# Shaping a helical minibinder against a Rhodoblastus CYTH domain

The target is a CYTH domain-containing protein from Rhodoblastus.

Target sequence: MNVEIERKFLLRTNDWRAEVVDVERYRDGLIAETGCGKVRVRLADSFASLTVKSPATGLARHEFEYPISRSDAELMLTTMCGDMVAQKLRHRVIHEGFEWTVDVYEKRLAGIALAEIELDHEDQHIPLPPWVGAEVTGDARFHKRNMMRLSLASAAPLTVEDLLGLAFLAHA

Starting binder sequence: SKLKRRLAYLQRHLARLQEYAEGFAKSRKIVEKVLAKDPDNEDALINRLAIGAFQESNREQMDDTREGIKETKKLIKEEEAQ

All structures and changes in binding described here are computed predictions, not laboratory measurements.

## Trial 1: Y20→H/N47→I

The mutations Y20→H/N47→I are predicted to be very harmful, and the starting design is kept. On the binder's first helix, Y20 hydrogen-bonds to the backbone of target T137 and lies against G138 and D139 in the same loop. The shorter histidine reaches only D139. On the second helix, N47 contacts target F168 and hydrogen-bonds to its backbone, whereas isoleucine has no polar side-chain group and merely grazes target L166. Both mutations remove a bond to the target's main chain, so either could account for the loss.

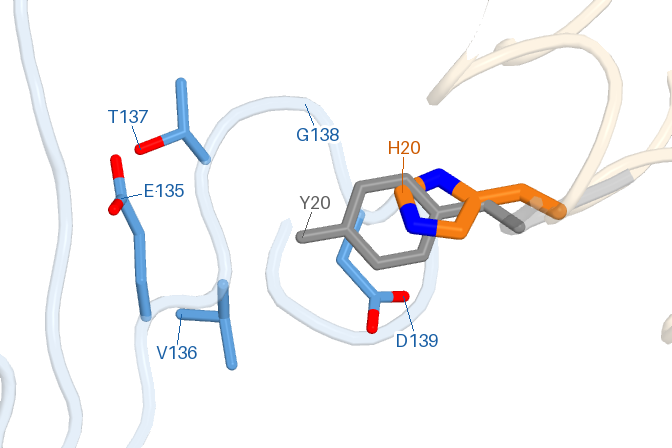
Y20→H beside target residues E135 to D139, with the old side chain in gray, the new one in orange and the target's residues in blue. Dashes in these pictures mark polar contacts in a single prediction; the text follows the consensus of the predictions, so the two can differ.

## Trial 2: R5→H/F24→D

With R5→H/F24→D, the modelled interaction gets much weaker, and the pair is dropped. Binder R5, early in the first helix, forms a salt bridge with target D123; histidine keeps the contact but offers only a hydrogen bond. Farther along, binder F24 rests on target A140 and R141, while aspartate finds no lasting partner. Replacing a broad nonpolar ring with a small charged group plausibly leaves that surface uncovered, although the lost salt bridge may contribute.

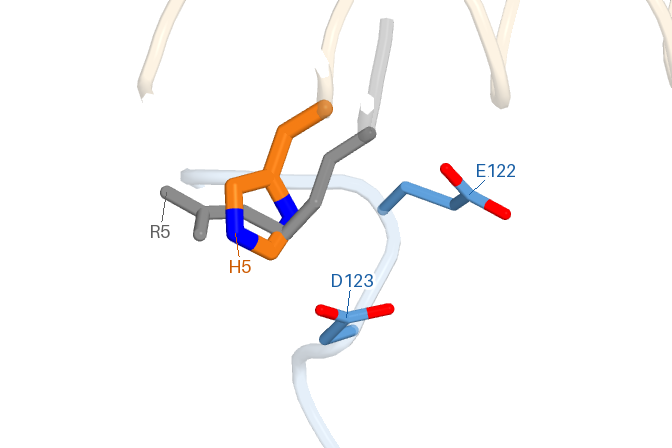
R5→H with target E122 and D123.

## Trial 3: I51→Q/A53→L

The I51→Q/A53→L variant is a better predicted binder and becomes the best design so far. Both positions are on the second helix. Binder A53 only brushes target N146, but leucine extends to R149 and L150 on a target helix, where it can meet the nonpolar stem of the arginine and another leucine. Binder I51 has no regular contact, and glutamine comes lightly against target L166 and A167.

Nearby, binder F54 gains target L150 and binder S27 gains A167, while binder I30 loses L169. The added packing makes L53 the likelier source of the gain, though neither mutation is tested alone.

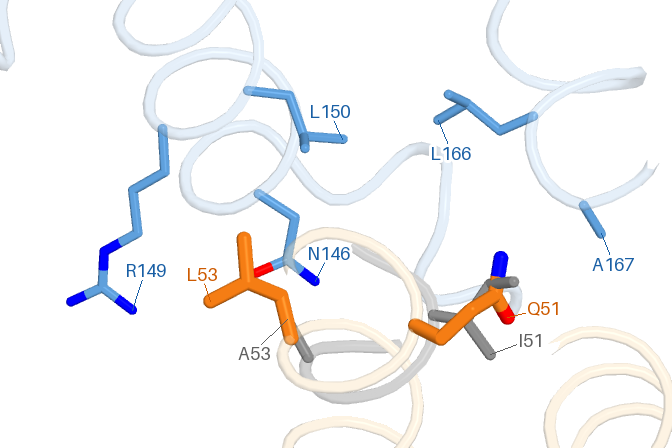
I51→Q/A53→L with target N146, R149, L150, L166 and A167.

## Trial 4: K26→E/S57→D

K26→E/S57→D is predicted to be harmless but brings no clear gain, so it is not carried forward. Binder position 26 stays clear of the target with either charge. On the second helix, S57 hydrogen-bonds to target R145 and N146. Aspartate forms a salt bridge with R145, hydrogen-bonds to H143 and N146, and sits against A140 and H143, while binder Q61 loses its contact with H143. The new bonds may do little more than repay that loss and the cost of drawing a charged group out of water.

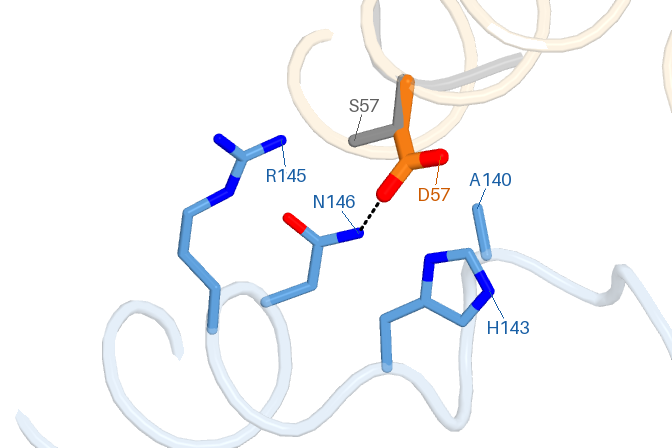
S57→D with target A140, H143, R145 and N146.

## Trial 5: R5→V/V31→T/Q61→S

After R5→V/V31→T/Q61→S, the design is a much poorer predicted binder and is set aside. Binder V5 still touches target D123 but cannot form a salt bridge, and V31's faint contact with target L169 disappears with threonine. Binder Q61, on the second helix, hydrogen-bonds to the backbone of target G138 and packs against G138 and H143. Serine is also polar, yet appears too short to span the gap and only skims H143. This lost reach is one plausible cause among three simultaneous changes.

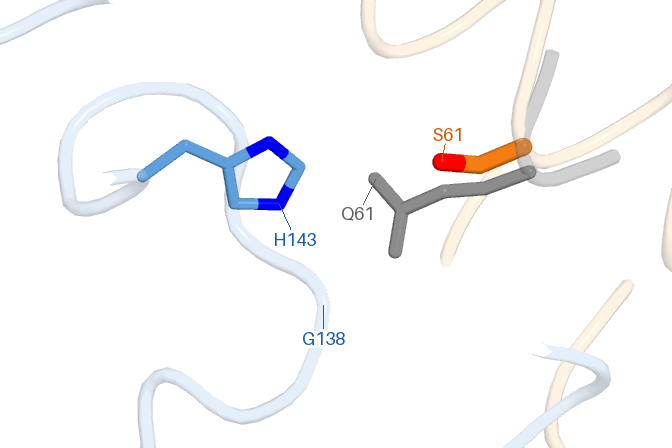
Q61→S with target G138 and H143.

## Trial 6: N47→I/F54→L

The modelled interaction gets weaker with N47→I/F54→L, and neither mutation is kept. In the best design so far, binder N47 hydrogen-bonds to the backbone of target L166 and contacts L166 and L169; isoleucine retains just a glancing touch on L166. Binder L54 meets the same target residues as F54: A140, R141, N146, L150 and L166.

Its neighbours change, however. Binder F24 loses target A140, and binder A50 and L53 lose L150, despite new contacts for R6 and G23 on the first helix. The phenylalanine ring may help organize the surrounding packing, but the missing asparagine bond could also explain the decline.

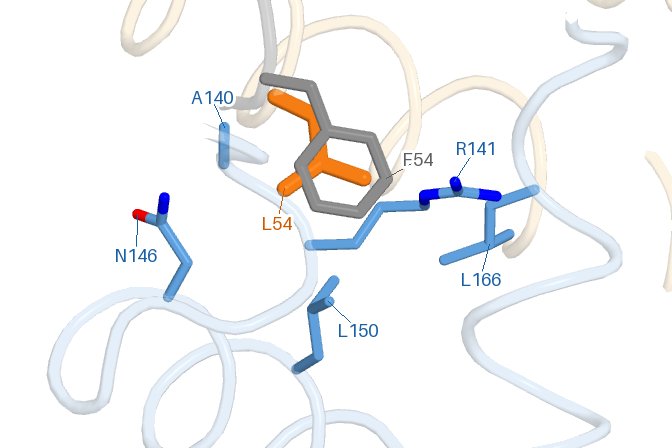
F54→L with target A140, R141, N146, L150 and L166.

## Trial 7: L10→F/L17→Y/F24→M

Three first-helix mutations, L10→F/L17→Y/F24→M, are predicted to be severely harmful and are discarded. Binder L10 lightly touches target T57 and G58, and phenylalanine settles against V3 and L59 instead. Binder L17 fits against target G138, which the larger tyrosine hardly meets. Binder M24 leaves A140 and R141, the target partners of F24, for F168.

The whole binder shifts, and its Y20 loses the hydrogen bond and packing along target T137 to D139. Fresh contacts with target L150 and A153 apparently cannot make up for a loosened hold on this loop.

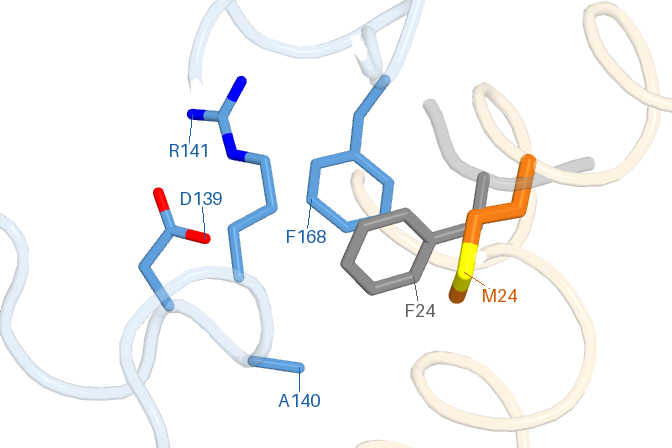
F24→M with target D139, A140, R141 and F168.

## Trial 8: F24→L/F54→M/T65→S

F24→L/F54→M/T65→S gives a far poorer predicted binder, leaving the best design so far unchanged. Like methionine before it, leucine at binder position 24 moves from target A140 and R141 to F168. Binder M54 keeps A140 and R141 but gives up N146, L150 and L166, and binder S65 loses threonine's slight touch on target G58.

Again the binder moves, gaining contacts with target L169 while its L17 and Y20 come away from G138. Being hydrophobic does not seem sufficient at positions 24 and 54, where flat, rigid rings may be what holds the binder in register.

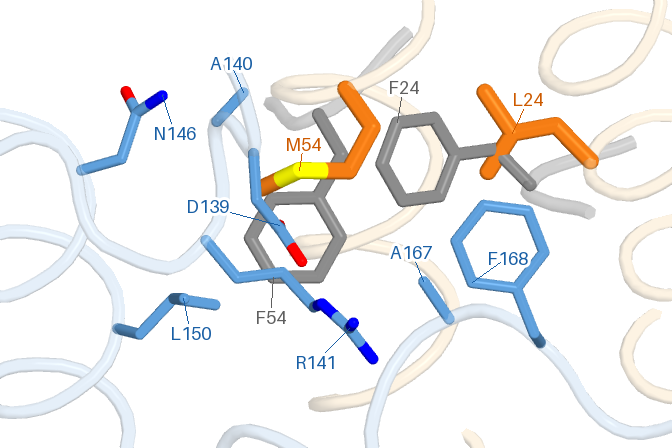
F24→L/F54→M with target D139 to R141, N146, L150, A167 and F168.

## Trial 9: I46→F/S57→D/D64→N

With I46→F/S57→D/D64→N, the modelled interaction gets stronger, and all three mutations join the best design so far. They lie along the second helix. Binder I46 only skirts target L150, A153 and S154, whereas phenylalanine packs against these and reaches L158 and L166, a largely nonpolar patch suited to a big ring. Binder D57 recreates the network seen in trial 4, including the salt bridge with target R145.

Binder D64 sits loosely by target P55 to T57. Asparagine rests on A56 and hydrogen-bonds to its backbone, which its amide can do as a donor, while the main chain at this position bonds to that of target G58. Binder R6 and L10 also gain target L59, although binder F54 loses N146. Since S57→D brought no clear gain earlier, F46 and N64 are the likelier contributors.

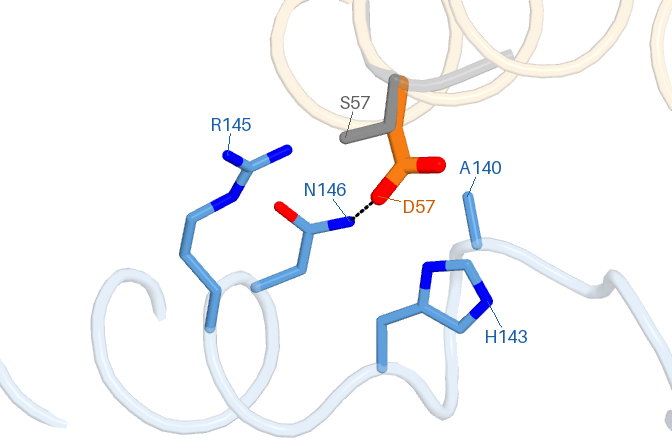
S57→D with target A140, H143, R145 and N146.

## Trial 10: R12→M/A50→L

The pair R12→M/A50→L is predicted to do considerable harm and is not retained. Binder R12 has a marginal contact with target E122, which methionine lacks. Binder A50 already fits against target L150 and L166, and leucine adds no new partner. Meanwhile binder F46 loses target L158, Y20 loses L169 and R16 no longer packs against E135, though binder S27 gains a hydrogen bond to the backbone of A167. Extra bulk at an already filled site may wedge the surfaces apart, but removing a positive charge near E122 could matter too.

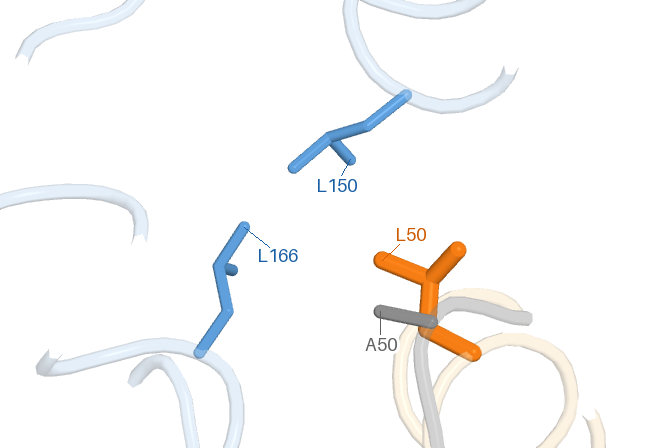
A50→L with target L150 and L166.

## Trial 11: R6→Q/F24→I/E67→L

The modelled interaction becomes far weaker with R6→Q/F24→I/E67→L, so these mutations are dropped. Binder R6 lies against target L59 and forms a salt bridge with E122; Q6 keeps only a hydrogen bond from its backbone to E122. Binder I24 abandons the ring's target partners A140, R141 and A167 and scarcely reaches F168. Binder L67 is looser against target T57 than glutamate was.

Binder R16 also loses its salt bridge with target E135. Every replacement of F24 so far has lost A140 and R141 and accompanied a large predicted decline, which points to the ring's importance without isolating it.

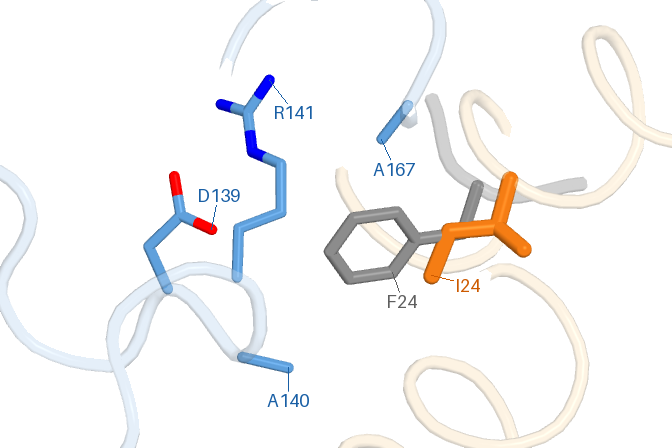
F24→I with target D139, A140, R141 and A167.

## Trial 12: R5→I/D57→L/E67→K

R5→I/D57→L/E67→K leaves the modelled interaction about as strong as before, and the best design so far stands. Binder I5 touches target D123 without a salt bridge, and K67 eases away from target T57. Binder L57 keeps aspartate's packing on target A140 and H143 but none of its polar bonds. Binder Q61 also loses target G138 and H143, while the backbone of binder L53 gains a hydrogen bond to N146.

The contacts do not readily explain why so much can be lost at so little cost. The result does suggest that the R5 and D57 salt bridges and the Q61 bond are dispensable in this setting, and it shifts suspicion in trial 2 toward F24→D.

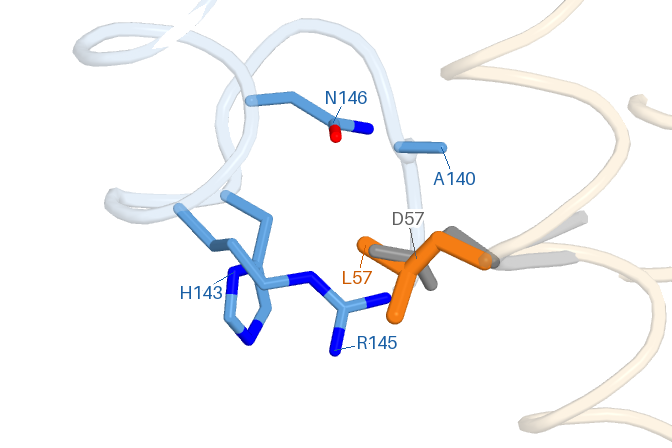
D57→L with target A140, H143, R145 and N146.

## Trial 13: Q51→I/N64→D/E67→K

Q51→I/N64→D/E67→K is predicted to be harmless, with no clear benefit, and is not adopted. By this stage binder Q51 hydrogen-bonds to the backbone of target L166, a bond that isoleucine cannot make. Binder D64 loses the hydrogen bond to target A56 but keeps the packing there and the main-chain bond with G58. Binder K67 again has only a light touch on target T57, and binder F54 regains N146.

Positions 51 and 64 thus return to their starting residues without an evident penalty. This supports L53 and F46 as the main sources of the gains in trials 3 and 9.

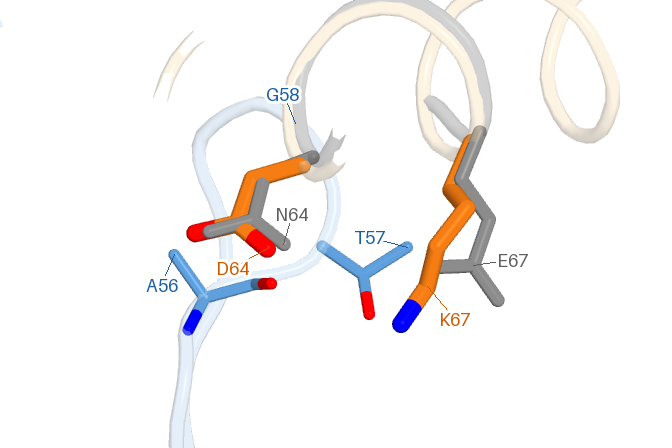
N64→D/E67→K with target A56, T57 and G58.

## Trial 14: Y20→V/F54→M

The Y20→V/F54→M variant is a much poorer predicted binder and is discarded. Binder Y20 bonds to the backbone of target T137 and covers G138, D139 and L169; the small valine loses them all. Binder M54 holds target A140, R141 and L166 but lets go of L150. The binder slips into a different position, with its R5, R6 and Y9 losing packing on target D123, L59 and I5, respectively. Together with trials 1 and 8, this suggests that these aromatic side chains help seat the entire binder.

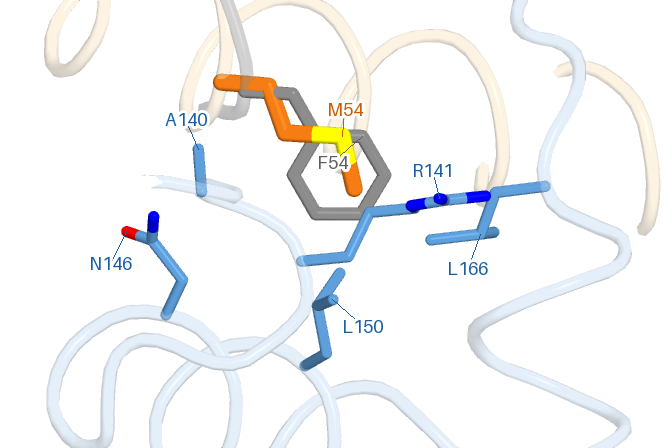
F54→M with target A140, R141, N146, L150 and L166.

## Trial 15: R5→K/L17→M

Although conservative, R5→K/L17→M is predicted to be harmful and is not kept. Binder K5 contacts target D123 without a salt bridge, and M17 lies against target G138 as leucine did. Along the same helix, binder R6 loses target L59, Y9 loses I5 and L10 loses G58. Because R5→I was tolerated in trial 12, the salt bridge alone is an unconvincing explanation. A subtle change in how the first helix sits may be responsible, but the contacts do not show which mutation causes it.

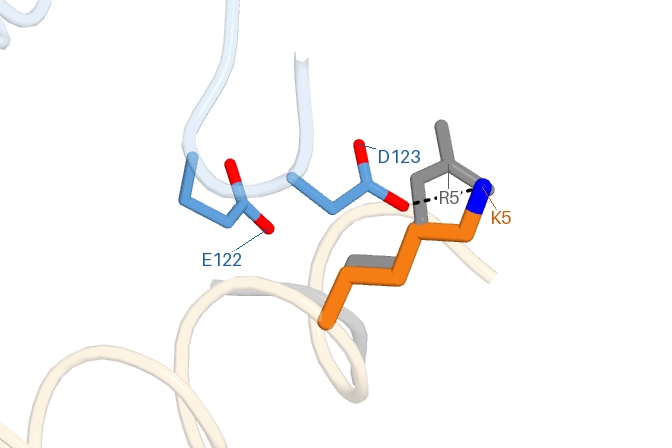
R5→K with target E122 and D123.

## The final design and what the target favors

The best design overall is the one from trial 9, carrying I46→F/I51→Q/A53→L/S57→D/D64→N. It is a far better predicted binder than the starting design, and its interface is modelled with confidence.

Final binder sequence: SKLKRRLAYLQRHLARLQEYAEGFAKSRKIVEKVLAKDPDNEDALFNRLAQGLFQEDNREQMDNTREGIKETKKLIKEEEAQ

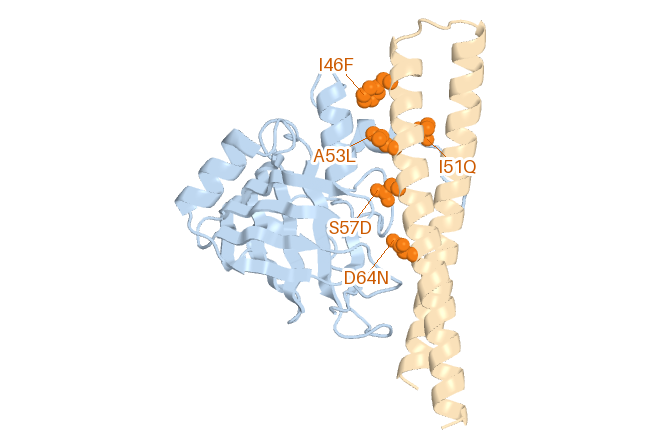
The whole final complex, with the target in pale blue, the binder in pale orange and the side chains that differ from the start as orange spheres.

The predictions favor an aromatic core over the target loop from T137 to R141. Binder position 20 suits a tyrosine, long enough to bond to the T137 backbone, and positions 24 and 54 suit phenylalanines over A140 and R141. Beside this core, the target surface around R149, L150, A153, L158 and L166 favors a large ring at binder position 46 and a leucine at 53, with a small alanine between them at 50.

Around the edges, the predictions support keeping binder L17 against target G138, N47 near L166, and R6 and R16 opposite the acidic E122 and E135. Binder positions 5, 51, 57, 64 and 67 accept quite different side chains in some combinations, so extra polar bonds there are not expected to guarantee stronger binding.

The changes to avoid are smaller or non-aromatic replacements in the core, added bulk at position 50, and mutations that pull the first helix off its target loops. Since mutations were always tried in groups, these preferences are inferences, and they are firmest where several trials agree.